Engineer: Which surface does the binder cover? The target is an Activator of Hsp90 ATPase homologue 1/2-like C-terminal domain-containing protein from Bacteroidota, and the binder is a 76-residue minibinder.

Target: MVMNFSVSETFPASSQDIYNAWLDGASHSLMTGSNATAGNNVGDSFTSFDEYAWGKNLELVPNEKIVQSWRTTEFSDKEEDSIIEVLFEENGEFTKVIINHSKLPPHGNTYNQGWIDYYFEPMQDYFKLKKP

Starting binder: MSEEELREYYAVIRELHKRVLAAVAPEIKDEKLFRRVRREILRLLLEALFEEEPGFGSEEELAEYVVEAMREFIRQ

Here is the predicted structure of the unmutated complex.
Amino acid sequence: MVMNFSVSETFPASSQDIYNAWLDGASHSLMTGSNATAGNNVGDSFTSFDEYAWGKNLELVPNEKIVQSWRTTEFSDKEEDSIIEVLFEENGEFTKVIINHSKLPPHGNTYNQGWIDYYFEPMQDYFKLKKP
Amino acid sequence: MSEEELREYYAVIRELHKRVLAAVAPEIKDEKLFRRVRREILRLLLEALFEEEPGFGSEEELAEYVVEAMREFIRQ
Repeated sequence: MVMNFSVSETFPASSQDIYNAWLDGASHSLMTGSNATAGNNVGDSFTSFDEYAWGKNLELVPNEKIVQSWRTTEFSDKEEDSIIEVLFEENGEFTKVIINHSKLPPHGNTYNQGWIDYYFEPMQDYFKLKKP
Repeated sequence: MSEEELREYYAVIRELHKRVLAAVAPEIKDEKLFRRVRREILRLLLEALFEEEPGFGSEEELAEYVVEAMREFIRQ
């Protein structure tokens, strides 16, 4: 059985700023405090959270949607990659970021809180301080 | 600060984050506090990066400042 969940948070930044930071290794590293590498083209590989997680860009709609394959060191070689869909809903000075995480293996129930604790929380600090 | 300048500081910030965390880690008793400290170190380093005049101060002075701030933070 595969698992799915959705988490979201609102940030004081444009969809463009968040989208670009997600797909840039340096910015991604600073907004999370963990090492990341990234590319901004479909098919590019990425690593995140000090190489704990990795995958490839599957679909990119500029400033609106990022779809990536996603796996961690906790996935076995018999488990297929999970999928994250990162959506951006801009409203005024704020953008709601929604992460839809699907095709998770049974052990993936802890990634929900992981996105909140290790992404959304430090991202709030980053975008509040960076301010356009 | 240009994107190019920002990239030059990224490696420095990541290294300082690791150094400060390592320096205060012996004083941290539980996982929840560890996560809070890790986040707060990053916040202070980013604050120094984004809110100071162009140019970055001494890495050693910044690291010492943040270590002292974190020791205070941990004791509360």

Analyst: It covers two helices and the nearby loops. One target helix presents A26, S27 and L30, leading into a loop at G33, S34 and N35. The other runs from acidic D117, E121 and D125 to Y126, L129 and K130. The binder's first helix meets the former region, and its second spans both. All structures and binding outcomes here are computer predictions, not measurements.

Engineer: What does I13N+F50I do to the starting design, our initial reference?

Analyst: It is predicted to diminish binding sharply, leaving no reliable bound arrangement. In the reference, binder I13 rests against target L30, and binder F50 against Y126, L129 and K130. Asparagine brings polarity to a greasy contact and isoleucine lacks the ring's broad face, so either could be responsible.

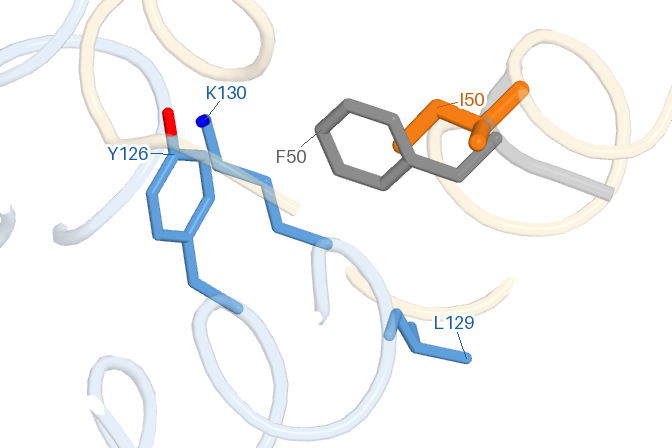
F50I overlaid on the earlier pose beside Y126, L129 and K130, with the old side chain gray, the new one orange and target residues blue. Only one of the repeated predictions is pictured each time, with dashes for its possible hydrogen bonds; only those that persist from model to model count as bonds in the text.

Engineer: And L42H+L46Q, in the second helix?

Analyst: This pair is predicted to diminish binding greatly, and the model cannot place the binder with confidence. Binder L42 lies over target G33, while L46 meets target L30 and Y126. Making both leucines polar may disrupt a hydrophobic patch, though this candidate cannot separate their effects.

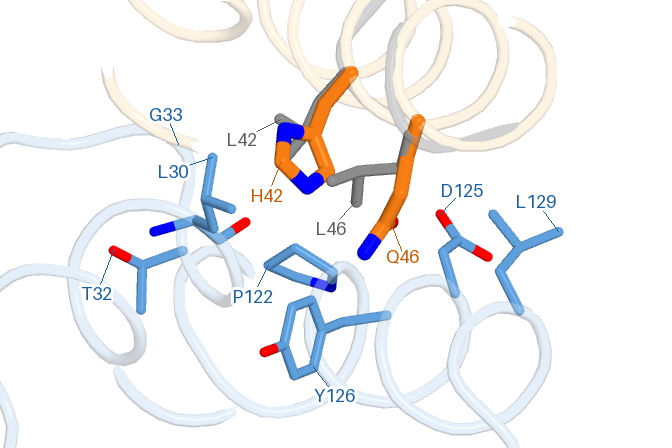
L42H+L46Q overlaid on the earlier pose, near target L30, G33 and Y126.

Engineer: How does Y9A+V37T fare?

Analyst: It is predicted to boost binding and becomes the reference. Neither position touches the target consistently, before or after. Elsewhere, binder Y10 leaves target A26 and gains a hydrogen bond to the N35 backbone, while binder R7 loses its salt bridge to D24 and R14 its packing against N35. The effect may be indirect, since these contacts offer no clear explanation.

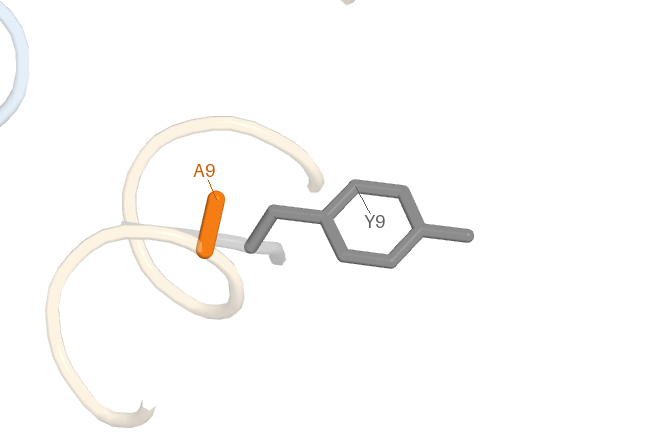
Y9A, with no target residue close enough to be drawn.

Engineer: What about L42H by itself?

Analyst: The substitution is predicted to boost binding, so it joins Y9A+V37T in the reference. Histidine keeps leucine's contact with target G33, adds contact with L30 and hydrogen-bonds to the L30 backbone, which leucine's side chain cannot do. Binder R35 also gains a salt bridge to E121, though R38 loses its bond to S34. This points to L46Q as the likelier problem in the earlier pair, although the background differs.

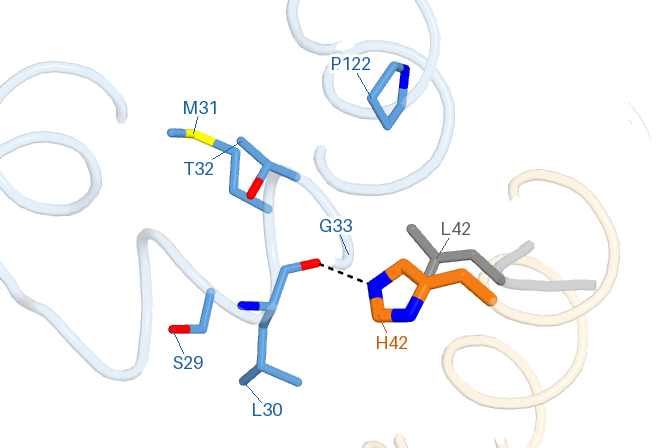
L42H beside target S29, L30 and G33.

Engineer: What happens with Y10F+R43V?

Analyst: Together they are predicted to diminish binding markedly. Binder F10 still lies against target S29, L30 and N35 and adds G33 and S34, but without a hydroxyl it loses the N35 backbone bond. V43 still touches target D125, yet offers that acid no positive charge. Binder R35 also loses its E121 salt bridge. Added contact does not seem to make up for the lost polar chemistry.

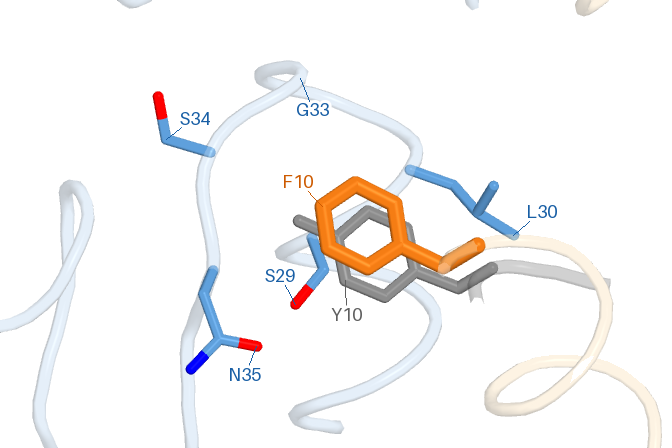
Y10F among target S29, L30, G33, S34 and N35.

Engineer: Where does R14Y+R39K leave us?

Analyst: It is predicted to diminish binding substantially, so the reference stays. Binder R14 rests against target N35, which tyrosine only grazes. Binder R39 forms salt bridges with E121 and D125 and bonds to the E121 backbone, whereas lysine keeps just the E121 bridge. Arginine's wide guanidinium group may span these acids better, though R14Y could also contribute.

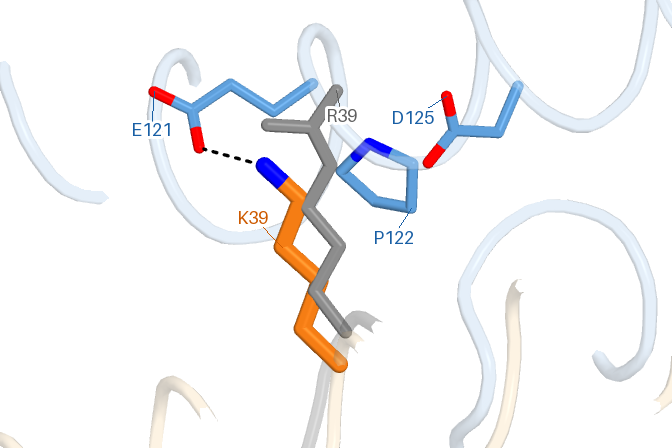
R39K near target E121, P122 and D125.

Engineer: How about Y10L+R43Q?

Analyst: This candidate is predicted to diminish binding by a wide margin. Binder L10 keeps target S29 and L30 and reaches A26, but gives up N35. Q43 remains against D125, uncharged. Binder R35 loses its bridges to D117 and E121, while R38 gains one to D50 and R14 bonds to N35. Again the hydroxyl and the charge disappear together, so their costs remain entangled.

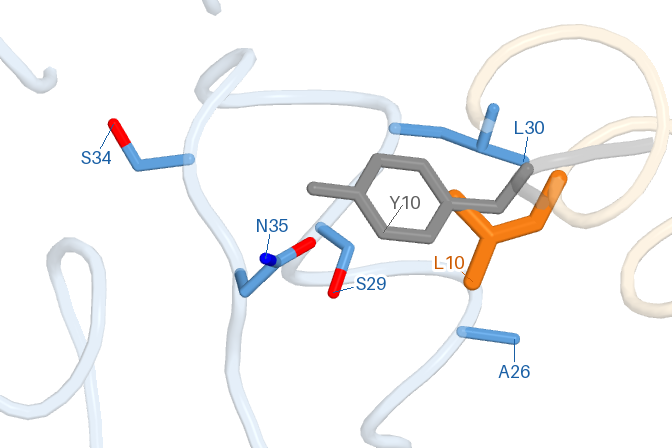
Y10L beside target A26, S29, L30 and N35.

Engineer: What is the outlook for R35E+L46R?

Analyst: The pair is predicted to diminish binding severely, with no dependable docking. In the reference, binder R35 lies along target D117 and Y118 and pairs with the charges of D117 and E121, which would probably repel glutamate. Meanwhile, arginine puts a charge where binder L46 meets the ring of Y126.

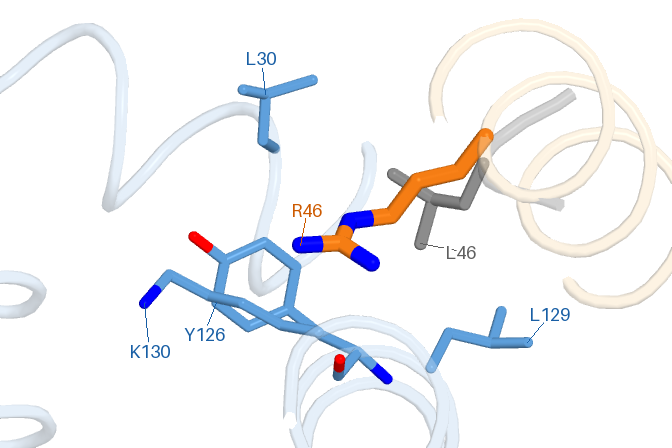
L46R overlaid on the earlier pose, near target L30, Y126, L129 and K130.

Engineer: And R35Y+F50M?

Analyst: These are predicted to diminish binding strongly. Binder Y35 stays against target D117 and Y118 and hydrogen-bonds to E121 and the D117 backbone, but arginine's salt bridges are gone. M50 has no lasting contact where phenylalanine covered Y126, L129 and K130. Lost charge pairing and lost aromatic packing are both plausible causes.

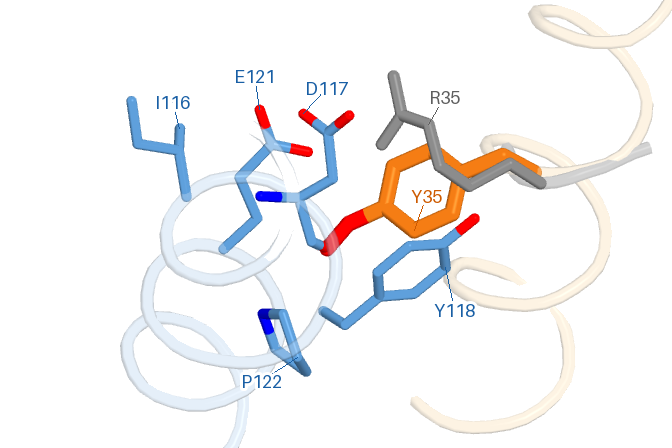
R35Y beside target D117, Y118 and E121.

Engineer: What comes of Y10F+R39Y?

Analyst: It is predicted to diminish binding considerably. This time binder F10 touches only target S29 and L30. Y39 leans on P122 and hydrogen-bonds to D125, replacing the salt bridges to E121 and D125. Binder R35 loses its bridges too, and R43 leaves D125. New bonds from R14 and R38 apparently cannot offset these losses along the acidic helix and at N35.

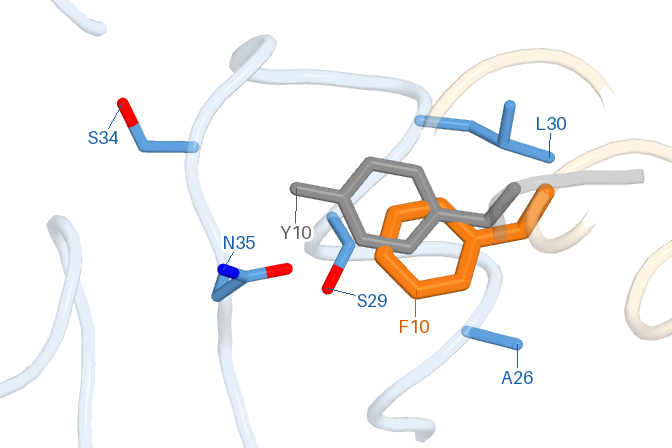
Y10F near target S29, L30 and N35.

Engineer: What does H42N do?

Analyst: It is predicted to leave binding about the same, and the reference keeps histidine. Asparagine preserves the hydrogen bond to the target's L30 backbone and the contact with G33, while losing the packing against L30. Binder Y10 shifts toward A26 and S27, and R7 regains D24. That shared backbone bond may matter more at position 42 than the ring does.

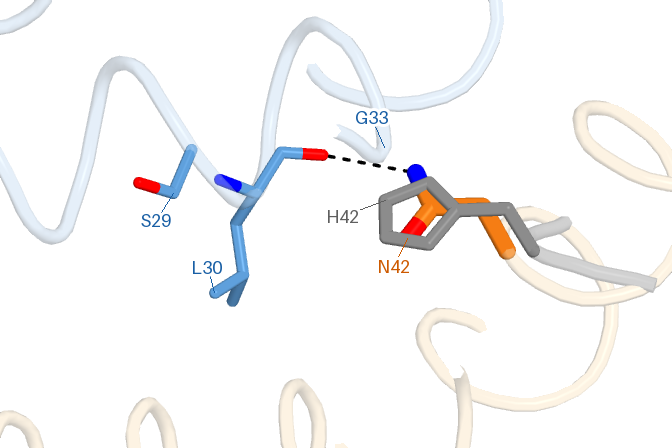
H42N beside target S29, L30 and G33.

Engineer: How does R14K+F50M compare?

Analyst: It is predicted to diminish binding, though less than the earlier pair containing F50M. Binder K14 only brushes target N35, and M50 again fails to settle against Y126, L129 and K130. Flexible methionine seems a poor stand-in for a flat ring, but R14K may share the cost.

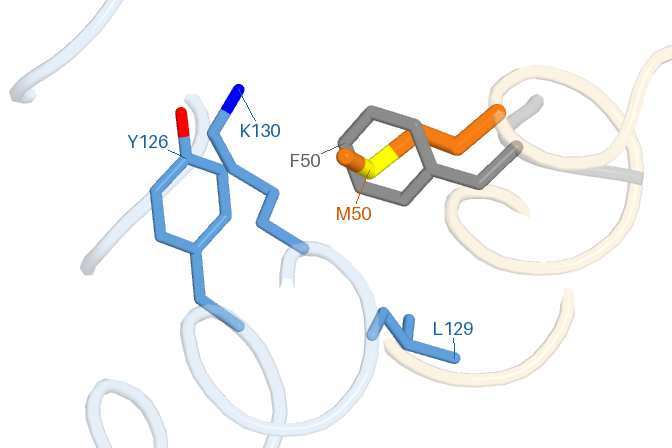
F50M near target Y126, L129 and K130.

Engineer: What about R35K+L46R?

Analyst: The combination is predicted to diminish binding drastically, and no trustworthy complex emerges. Lysine retains the positive charge facing target D117 and E121, so charge reversal is not needed for such a loss. Suspicion falls on replacing the binder's leucine against Y126, although lysine may also fit less well than arginine.

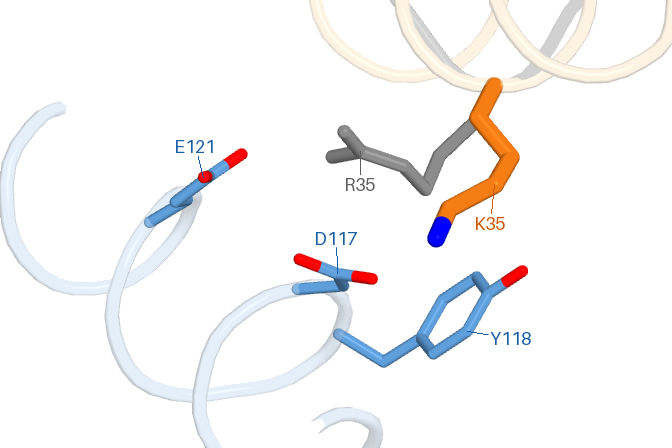
R35K overlaid on the earlier pose, beside target D117, Y118 and E121.

Engineer: What is the effect of L49V?

Analyst: This substitution is predicted to diminish binding. Binder L49 makes only glancing contact with target L30, and the shorter valine makes none that persists. So small a contact hardly explains the result. Valine's branching close to the backbone also suits helices less well, which could contribute.

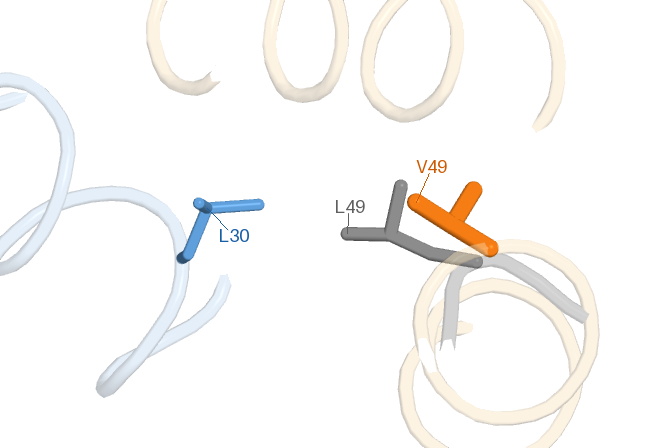
L49V near target L30.

Engineer: And R35A+L46T?

Analyst: It is predicted to diminish binding heavily, with the binder's placement uncertain. Alanine removes the charge that pairs with target D117 and E121, along with the long side chain against Y118. Threonine offers Y126 a smaller, more polar partner than leucine. Either change could undermine the second helix's hold.

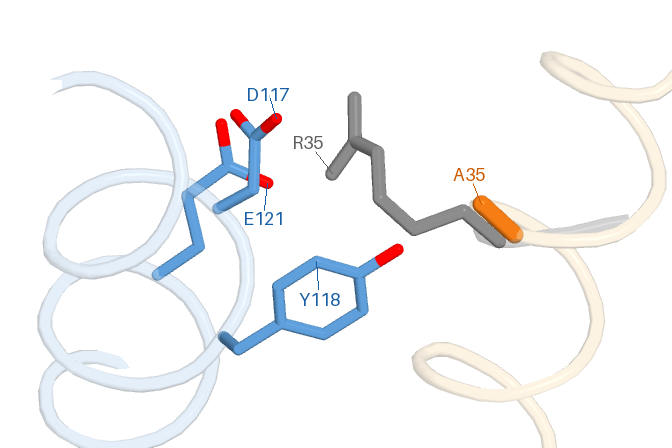
R35A overlaid on the earlier pose, near target D117, Y118 and E121.

Engineer: How does L6A+H17R turn out?

Analyst: The pair is predicted to boost binding and enters the reference. Binder L6 only skims target A26, S27 and L30, whereas alanine sits against A26. H17 has no regular partner in the previous reference, but the longer arginine hydrogen-bonds to the G33 backbone. Binder R38 gains bonds to that backbone and S34, while Y10 and R39 lose their backbone bonds to N35 and E121. Closer seating and better loop bonding could both help, but neither substitution appears alone.

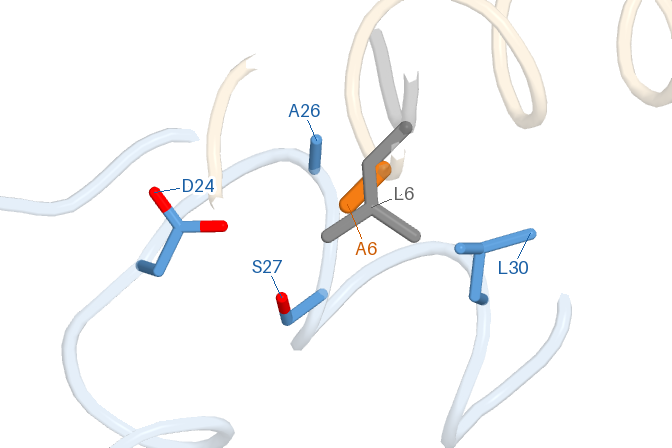
L6A beside target D24, A26, S27 and L30.

Engineer: What does I13A+F50D do?

Analyst: It is predicted to diminish binding steeply, leaving no credible binding mode. Binder I13 only lightly touches target L30 in this reference, though alanine could also weaken the binder's own packing. Aspartate replaces the ring against Y126, L129 and K130 with a short, charged group. Even with K130 nearby, that patch probably prefers a hydrophobic partner.

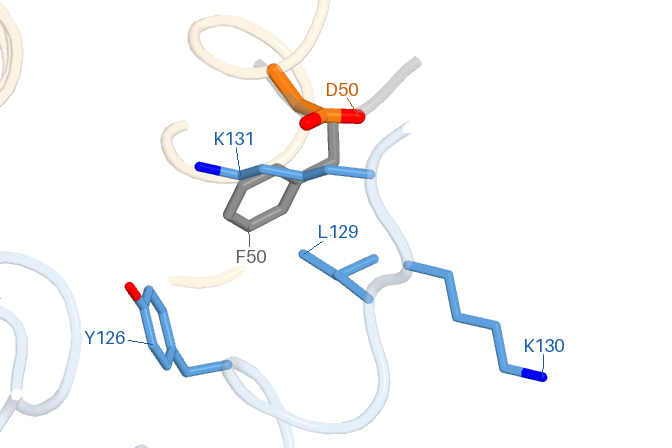
F50D near target Y126, L129, K130 and K131.

Engineer: Which design is best overall?

Analyst: The one carrying L6A+Y9A+H17R+V37T+L42H. Together these are predicted to boost binding greatly over the start, with a confidently modelled interface.

Final binder: MSEEEAREAYAVIRELRKRVLAAVAPEIKDEKLFRRTRREIHRLLLEALFEEEPGFGSEEELAEYVVEAMREFIRQ

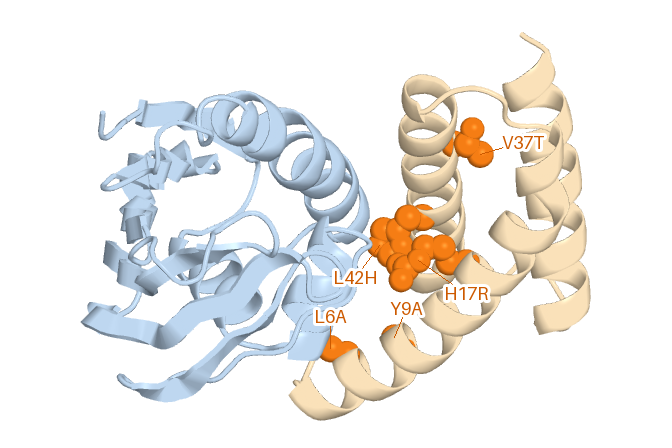
The final complex, with the target pale blue, the binder pale orange and side chains that differ from the start as orange spheres.

Engineer: So what does this target want from a binder?

Analyst: The predictions favor arginines at binder positions 35, 39 and 43, facing the acidic stretch of D117, E121 and D125. Beside them, they favor hydrophobic L46 against Y126 and aromatic F50 across Y126, L129 and K130, with leucine kept at 49.

Around target L30 and the following loop, they favor hydrogen-bond donors: histidine or asparagine at binder position 42 for the L30 backbone, arginines at 17 and 38 for the G33 backbone, and tyrosine at 10 for N35. A small alanine at 6 fits against A26.

The changes to avoid are polar or charged residues at 46, loss of the ring at 50 or the tyrosine at 10, and replacement of the arginines facing the acids, even by lysine. Most of these preferences are inferred from paired substitutions, so the evidence for individual positions is most direct at 42 and 49.